# Side-chain variation in a minibinder against an Alistipes BACON domain-containing protein

A site built largely from β-strands poses a mixed chemical problem: a binder must cover aromatic and aliphatic side chains while accommodating the charges and backbone polar groups among them. The target here, a BACON domain-containing protein from Alistipes, presented such a surface to a 64-residue helical minibinder. All structures and binding changes were computed, not measured in the laboratory.

Target sequence: MKKQLLFIAVLLCACLAGSCKDDDPAAPDSLYMHSTSGTVEAAAGTQSVTIYTTCGWKATGDDWITIEPLSGGEKGIFAVHLSFGANDTGALRTGRVVFEAGTYSETYTLTQKAQ

Starting binder: SEEEDERHDPPDVRRLSREIQEHSRRNIREAEARGDTALAEEYRSAYPSIKRRIRERAAAARAG

Co-folded model of the target and the binder:
Amino acid sequence: MKKQLLFIAVLLCACLAGSCKDDDPAAPDSLYMHSTSGTVEAAAGTQSVTIYTTCGWKATGDDWITIEPLSGGEKGIFAVHLSFGANDTGALRTGRVVFEAGTYSETYTLTQKAQ
Amino acid sequence: SEEEDERHDPPDVRRLSREIQEHSRRNIREAEARGDTALAEEYRSAYPSIKRRIRERAAAARAG
């Protein structure tokens, strides 16, 4: 009985320590982008943003940009798809998608031409 | 060369570079297996640029 309780407490500590956090400050949580900006035509469409992450990550962005997927739980290379409708605003529009991995963040800037 | 640059990279940059190469190769194979040639090309072009950004960020941290 006592060994089971101690084992559970150790597992909980290991889970927290194993998240996007390192004991060595020389190896921080990281996210790297293939490109930090892109320009697309006025028509409805999609744009891929490829990132490499060393840990779990999430993305948030302007309301006219649909992001898929919004998060990932493990390290790797991810092609994140941005979808958008036709730009009927009458002017060039610029939106942002912020990627966060642990304490690190980086922004992709999407510019859509006017019709 | 890419190999000469890798031999001079710090250990953490070398480890990250090896990991992205492995992930890139896997993702390219999977995309090509399902006929998604555009996605395969996206991963091919992404690998060298992401590696460059890893090196740039490491160099900037050293420059302080």

In the starting model, binder helix 2 lay against target Tyr52 and Lys75 to Ile77, while helix 3 ran from target Ala79 and Thr50 past His34 to Tyr32, Tyr104 and Glu106. Each mutant was made from, and compared with, the incumbent, meaning the best design up to that point. All mutations were in the binder.

## 1. Arg57Ile

Arg57Ile was disfavored by the calculation. Arginine had hydrogen-bonded to target Tyr104 and the Leu31 backbone, rested against Tyr32 and Tyr104, and formed a salt bridge with Glu106. The mutant could not be placed reliably, plausibly because a short hydrocarbon supplies none of those polar interactions.

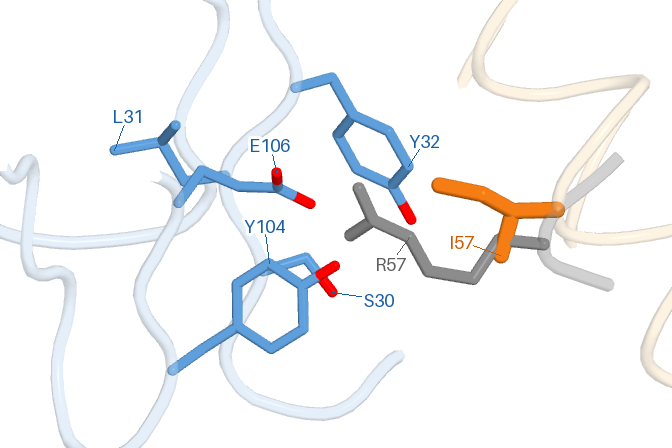
Arg57Ile near target Leu31, Tyr32, Tyr104 and Glu106, with the old side chain gray, the new one orange and target residues blue. Dashes in these pictures mark polar contacts in a single prediction; the description keeps to bonds found in a majority of the models.

## 2. Glu19Asp

The Glu19Asp mutant was predicted to bind better and became the incumbent. Aspartate kept the hydrogen bond to target Tyr52 and the salt bridge with Lys75, and added close contact with both. Binder Leu16 also reached target Tyr52. The shorter acid may have let helix 2 sit more snugly.

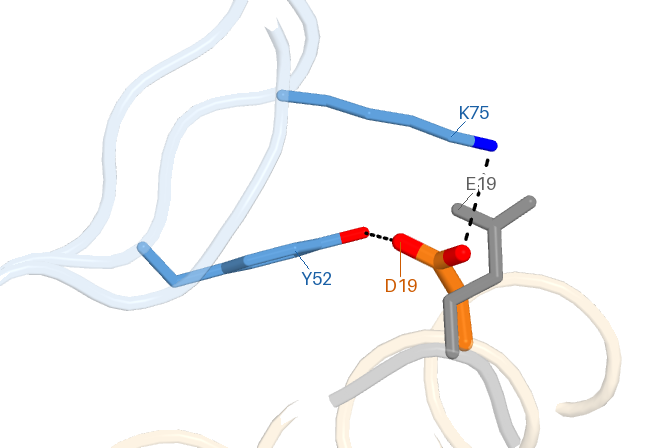
Glu19Asp beside target Tyr52 and Lys75.

## 3. Asp19Phe

With Asp19Phe, computed binding went down sharply. No dependable binding geometry emerged. Phenylalanine lacks the carboxylate that had engaged target Tyr52 and Lys75, so lost charge, added bulk or both were probably responsible.

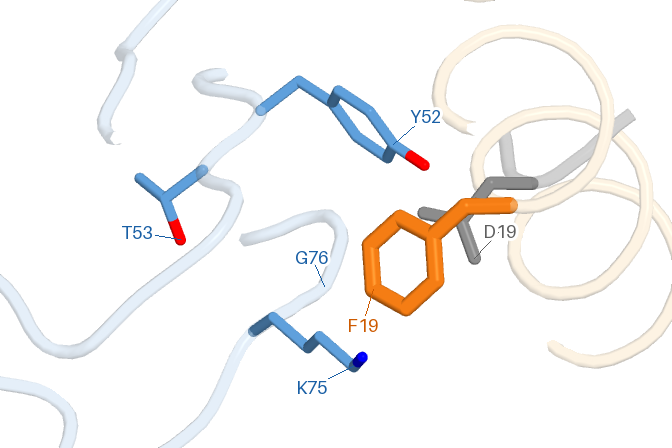
Asp19Phe with target Tyr52, Lys75 and Gly76.

## 4. Glu42His

Glu42His was predicted to be harmful. Glutamate had touched and hydrogen-bonded to target Thr50, whereas histidine found no lasting partner. Hydrogen bonds from binder Ser49 and Arg53 to target His34 also disappeared. The cost may have come from giving up contacts with nothing in exchange.

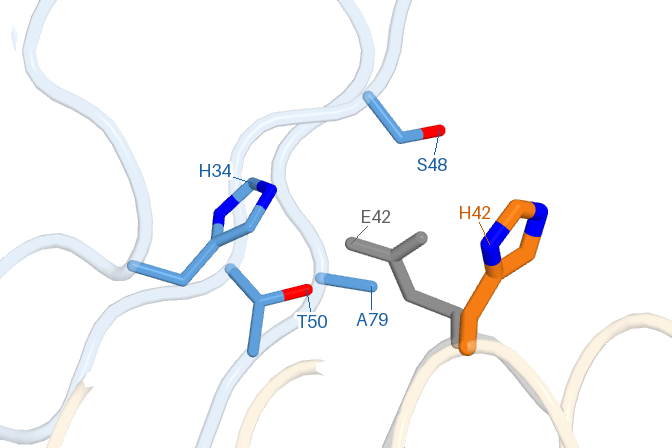
Glu42His with target His34, Ser48, Thr50 and Ala79.

## 5. Ile54Lys

Ile54Lys was strongly disfavored by the calculation. Isoleucine had spanned target Tyr32 and Tyr52, but lysine met only Tyr32, and binder Arg57 lost a hydrogen bond to target Ser30. New contacts by binder His23 and Tyr43 did not compensate. Placing a charge in this aromatic patch likely carried a desolvation penalty.

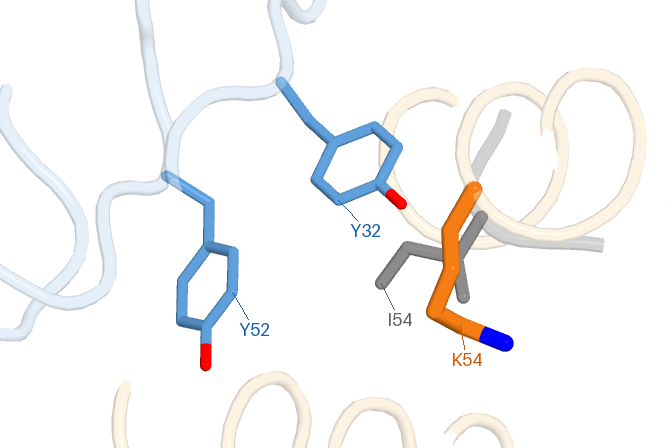
Ile54Lys beside target Tyr32 and Tyr52.

## 6. Ala46Leu

The Ala46Leu mutant was predicted to bind much worse. Leucine retained alanine's contacts with target His34 and Thr50 and added Ile77. However, binder Tyr43 left target Ala79, and binder Ser49 lost its packing and backbone hydrogen bond with target His34. The larger side chain appeared to wedge its neighbors away from the surface.

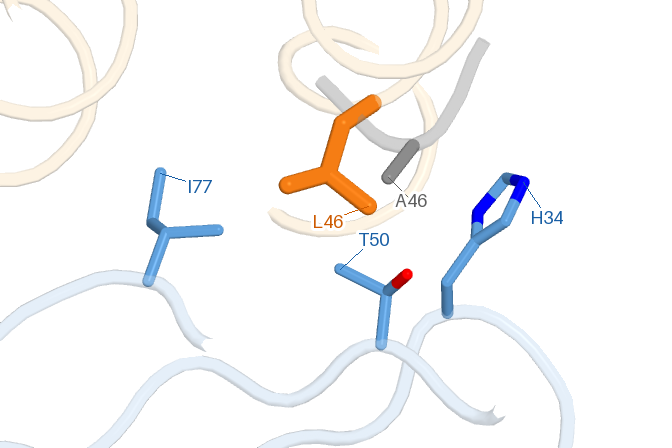
Ala46Leu with target His34, Thr50 and Ile77.

## 7. Leu16Ile and Tyr43Val

When Leu16Ile and Tyr43Val were combined, computed binding fell steeply. The leucine had contacted target Tyr52, and the tyrosine had covered target Ile77 and Ala79; the mutant's position on the target was uncertain. Both replacements are β-branched, which can alter reach and strain a helix, but their effects could not be separated.

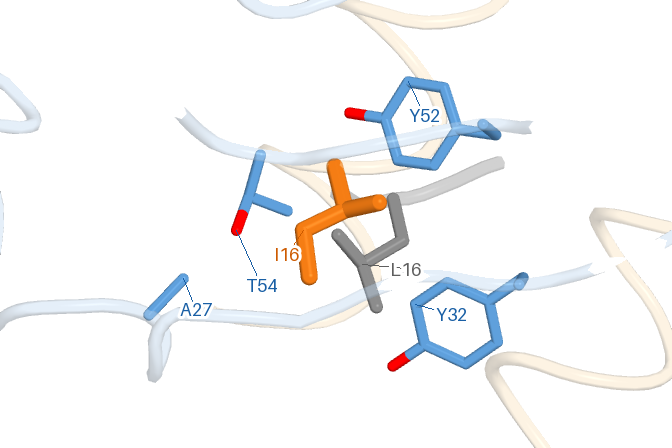
Leu16Ile near target Ala27, Tyr32, Tyr52 and Thr54.

## 8. His23Asn and Ile54Ala

Together, His23Asn and Ile54Ala were predicted to be harmless but offered no gain, so the incumbent stayed. Asparagine kept histidine's contacts with target Gly76 and Ile77 and added Tyr52, while alanine retained target Tyr32 but lost Tyr52. Binder Ile50 gained target Thr50 and Ile51, whereas binder Asp19 lost its Tyr52 interactions and its packing against Lys75. These shifts may have offset one another.

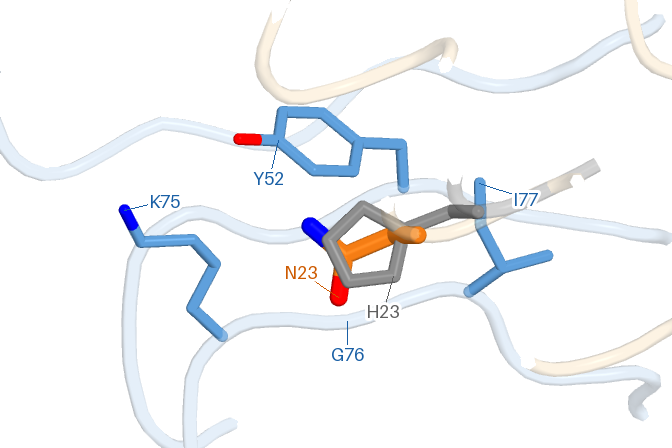
His23Asn with target Tyr52, Lys75, Gly76 and Ile77.

## 9. Ile50Trp

Ile50Trp was predicted to be very harmful. Isoleucine had rested on target His34 and Tyr52, and tryptophan spread further, onto Tyr32, Met33, Thr50 and Ile51. Yet hydrogen bonds were lost from binder Glu42 to target Thr50, and from binder Ser49 and Arg53 to the target His34 backbone. The broader footprint probably reflected crowding at the center of the interface.

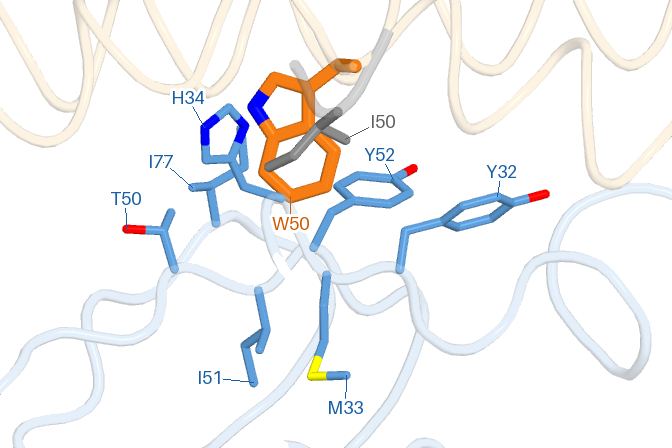
Ile50Trp among target Tyr32, Met33, His34, Thr50, Ile51 and Tyr52.

## 10. Asp19Trp

Asp19Trp was heavily disfavored by the calculation. As with phenylalanine, the complex could not be modelled with confidence. This again suggested that a large, neutral ring cannot stand in for a small acid beside target Tyr52 and Lys75.

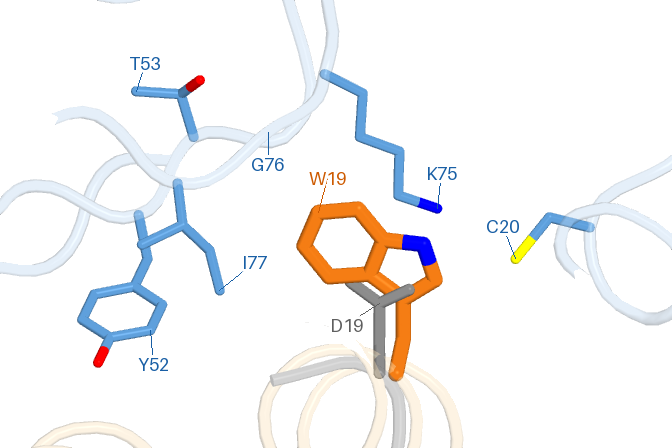
Asp19Trp with target Tyr52, Lys75, Gly76 and Ile77.

## 11. Glu42Leu and Gly64Gln

With Glu42Leu and Gly64Gln, computed binding went up, and both were carried forward. Leucine settled against target Ser48 in place of glutamate's interactions with Thr50, which binder Ile50 now contacted. Binder position 64 had no persistent target contact before or after.

The hydrogen bonds to target His34 lost with Glu42His were lost here too, so their loss alone was unlikely to explain that earlier result. New nonpolar packing was a plausible source of the gain, although neither mutation was tested alone.

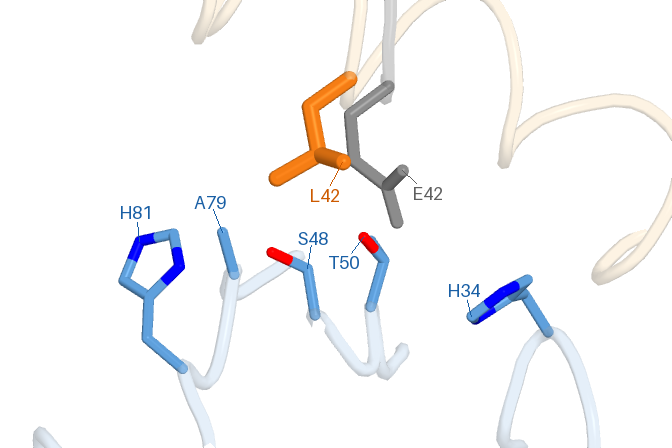
Glu42Leu with target His34, Ser48, Thr50, Ala79 and His81.

## 12. Arg53His

The Arg53His mutant was predicted to bind worse. Histidine preserved the hydrogen bond to the target Met33 backbone and leaned against Tyr32, but lacked arginine's salt bridge with Glu106. A shorter, mostly neutral side chain seemed less suited to this acidic edge of the site.

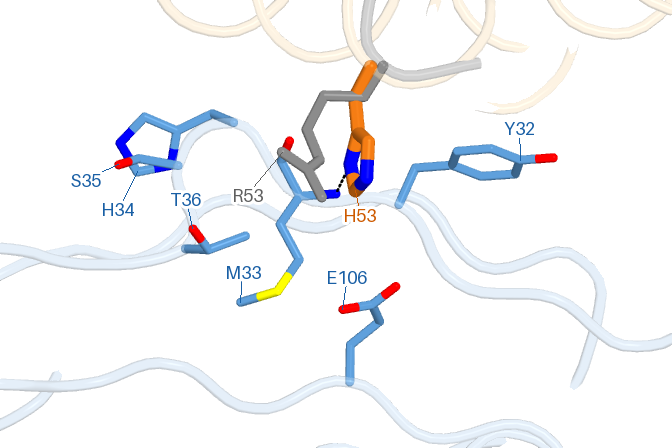
Arg53His near target Tyr32, Met33, His34 and Glu106.

## 13. Asp19Glu

Asp19Glu, which restored the starting residue, lowered computed binding. Glutamate still formed the hydrogen bond to target Tyr52 and the salt bridge with Lys75, but no longer nestled against either. Binder Leu16 and Ile54 also lost target Tyr52. With charge unchanged, the result pointed to side-chain length.

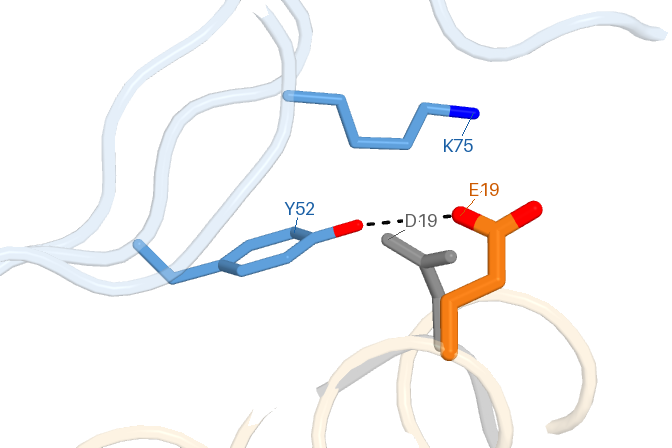
Asp19Glu beside target Tyr52 and Lys75, with the old binder superimposed on the new pose.

## 14. Arg53Lys

Arg53Lys was disfavored by the calculation. Lysine hydrogen-bonded to the backbones of target Met33 and His34, and binder Ser49 regained its bond to the latter, but the salt bridge with target Glu106 was absent. Positive charge alone was apparently insufficient without arginine's reach or its broad guanidinium group.

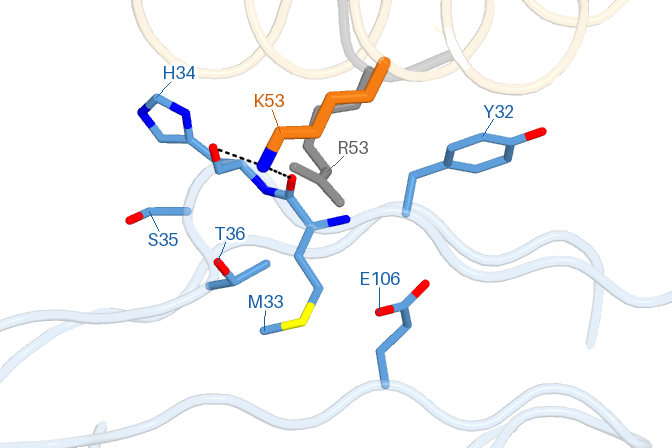
Arg53Lys near target Tyr32, Met33, His34 and Glu106.

## 15. Tyr43Leu

After Tyr43Leu, computed binding dropped substantially. Tyrosine had lain across target Ile77 and Ala79, whereas leucine only grazed Thr50 and Ile77. Binder Asp19 and Ile54 also lost packing with target Tyr52, suggesting that the ring helped to seat the binder as a whole.

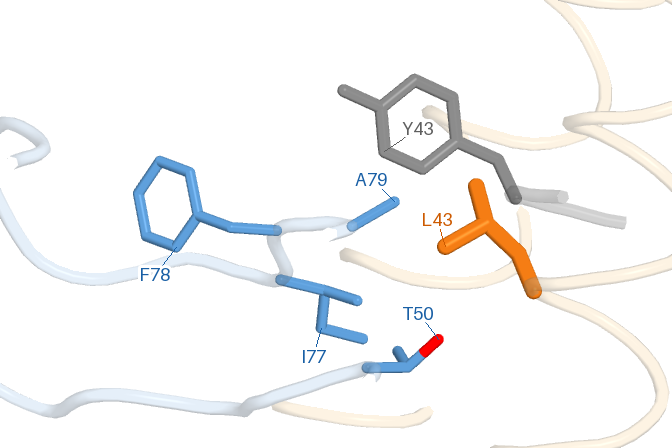
Tyr43Leu with target Thr50, Ile77, Phe78 and Ala79.

## 16. Leu16Val

Leu16Val was predicted to be markedly harmful. Both side chains touched target Tyr52, so the contacts did not explain the result. Valine's shorter reach or lower helix propensity may have contributed.

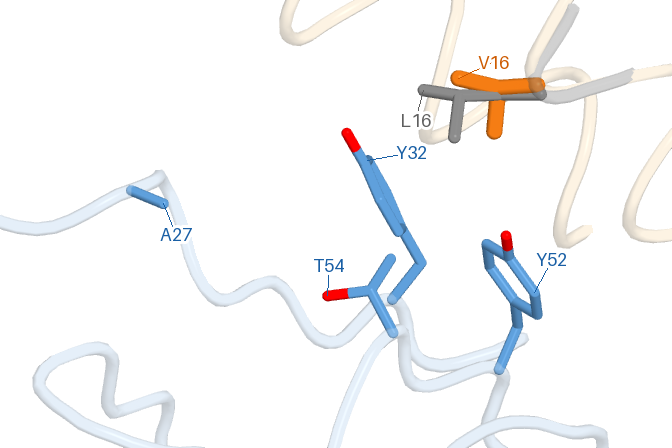
Leu16Val near target Ala27, Tyr32, Tyr52 and Thr54.

## 17. Ile20Leu

Ile20Leu was favored by the calculation and entered the incumbent. Leucine kept the contact with target Tyr52 and extended to Ile77, although binder Asp19 lost its packing against target Lys75. Moving the branch point away from the backbone probably let the same volume bridge the aromatic and aliphatic surfaces.

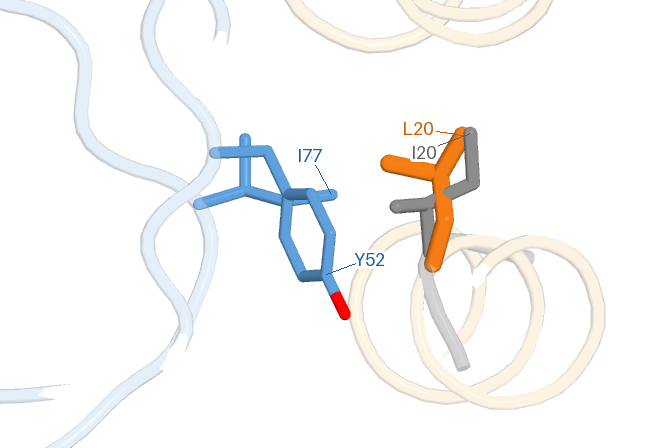
Ile20Leu beside target Tyr52 and Ile77.

## 18. Ser24Tyr

The Ser24Tyr mutant was predicted to bind far worse. Serine had only brushed target Ile77. Tyrosine pressed against that residue, while binder Leu20 lost contact with it, so the ring may have displaced a better-fitting neighbor.

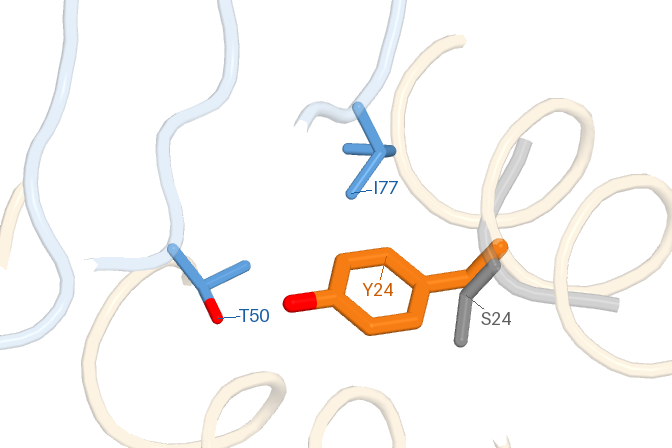
Ser24Tyr beside target Thr50 and Ile77.

## The final design and the preferences of the site

The best design overall was mutant 17, which carried Glu19Asp, Ile20Leu, Glu42Leu and Gly64Gln. It was predicted to bind far better than the start, and its interface was modelled with confidence.

Final binder: SEEEDERHDPPDVRRLSRDLQEHSRRNIREAEARGDTALAELYRSAYPSIKRRIRERAAAARAQ

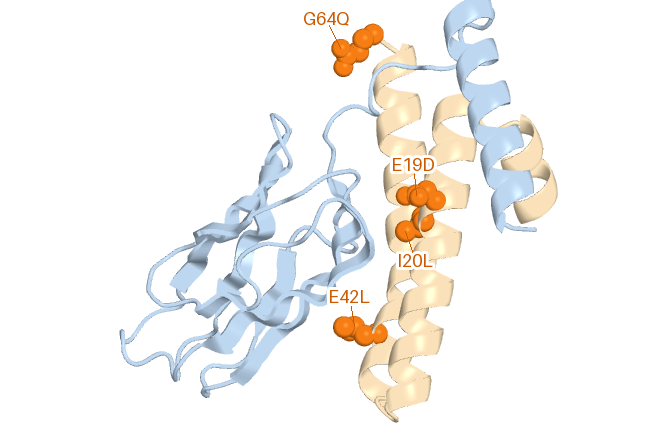
The whole final complex, with the target pale blue, the binder pale orange and side chains that differ from the start as orange spheres.

On binder helix 2, the predictions favored a close fit around target Tyr52: leucine at position 16, a short acid at 19 that also paired with target Lys75, and leucine at 20 reaching target Ile77. Binder His23 covered target Gly76 and Ile77, and binder Asn27, which was never varied, hydrogen-bonded to the Ile77 backbone.

On helix 3, they favored tyrosine at 43 over target Ile77 and Ala79, alanine at 46 and isoleucine at 50 against target His34 and Thr50, and a nonpolar residue at 54 beside target Tyr32. Arginine was preferred at 53 and 57, near exposed target backbone and Glu106, although only Arg57 showed that salt bridge in the final model. Leucine at 42 was favored in combination with Gly64Gln.

The predictions argued against aromatic rings at binder position 19, lysine at 54, and smaller replacements at 16 and 43. They also disfavored added bulk at 24, 46 and 50, where larger side chains touched more of the target but cost their neighbors existing contacts.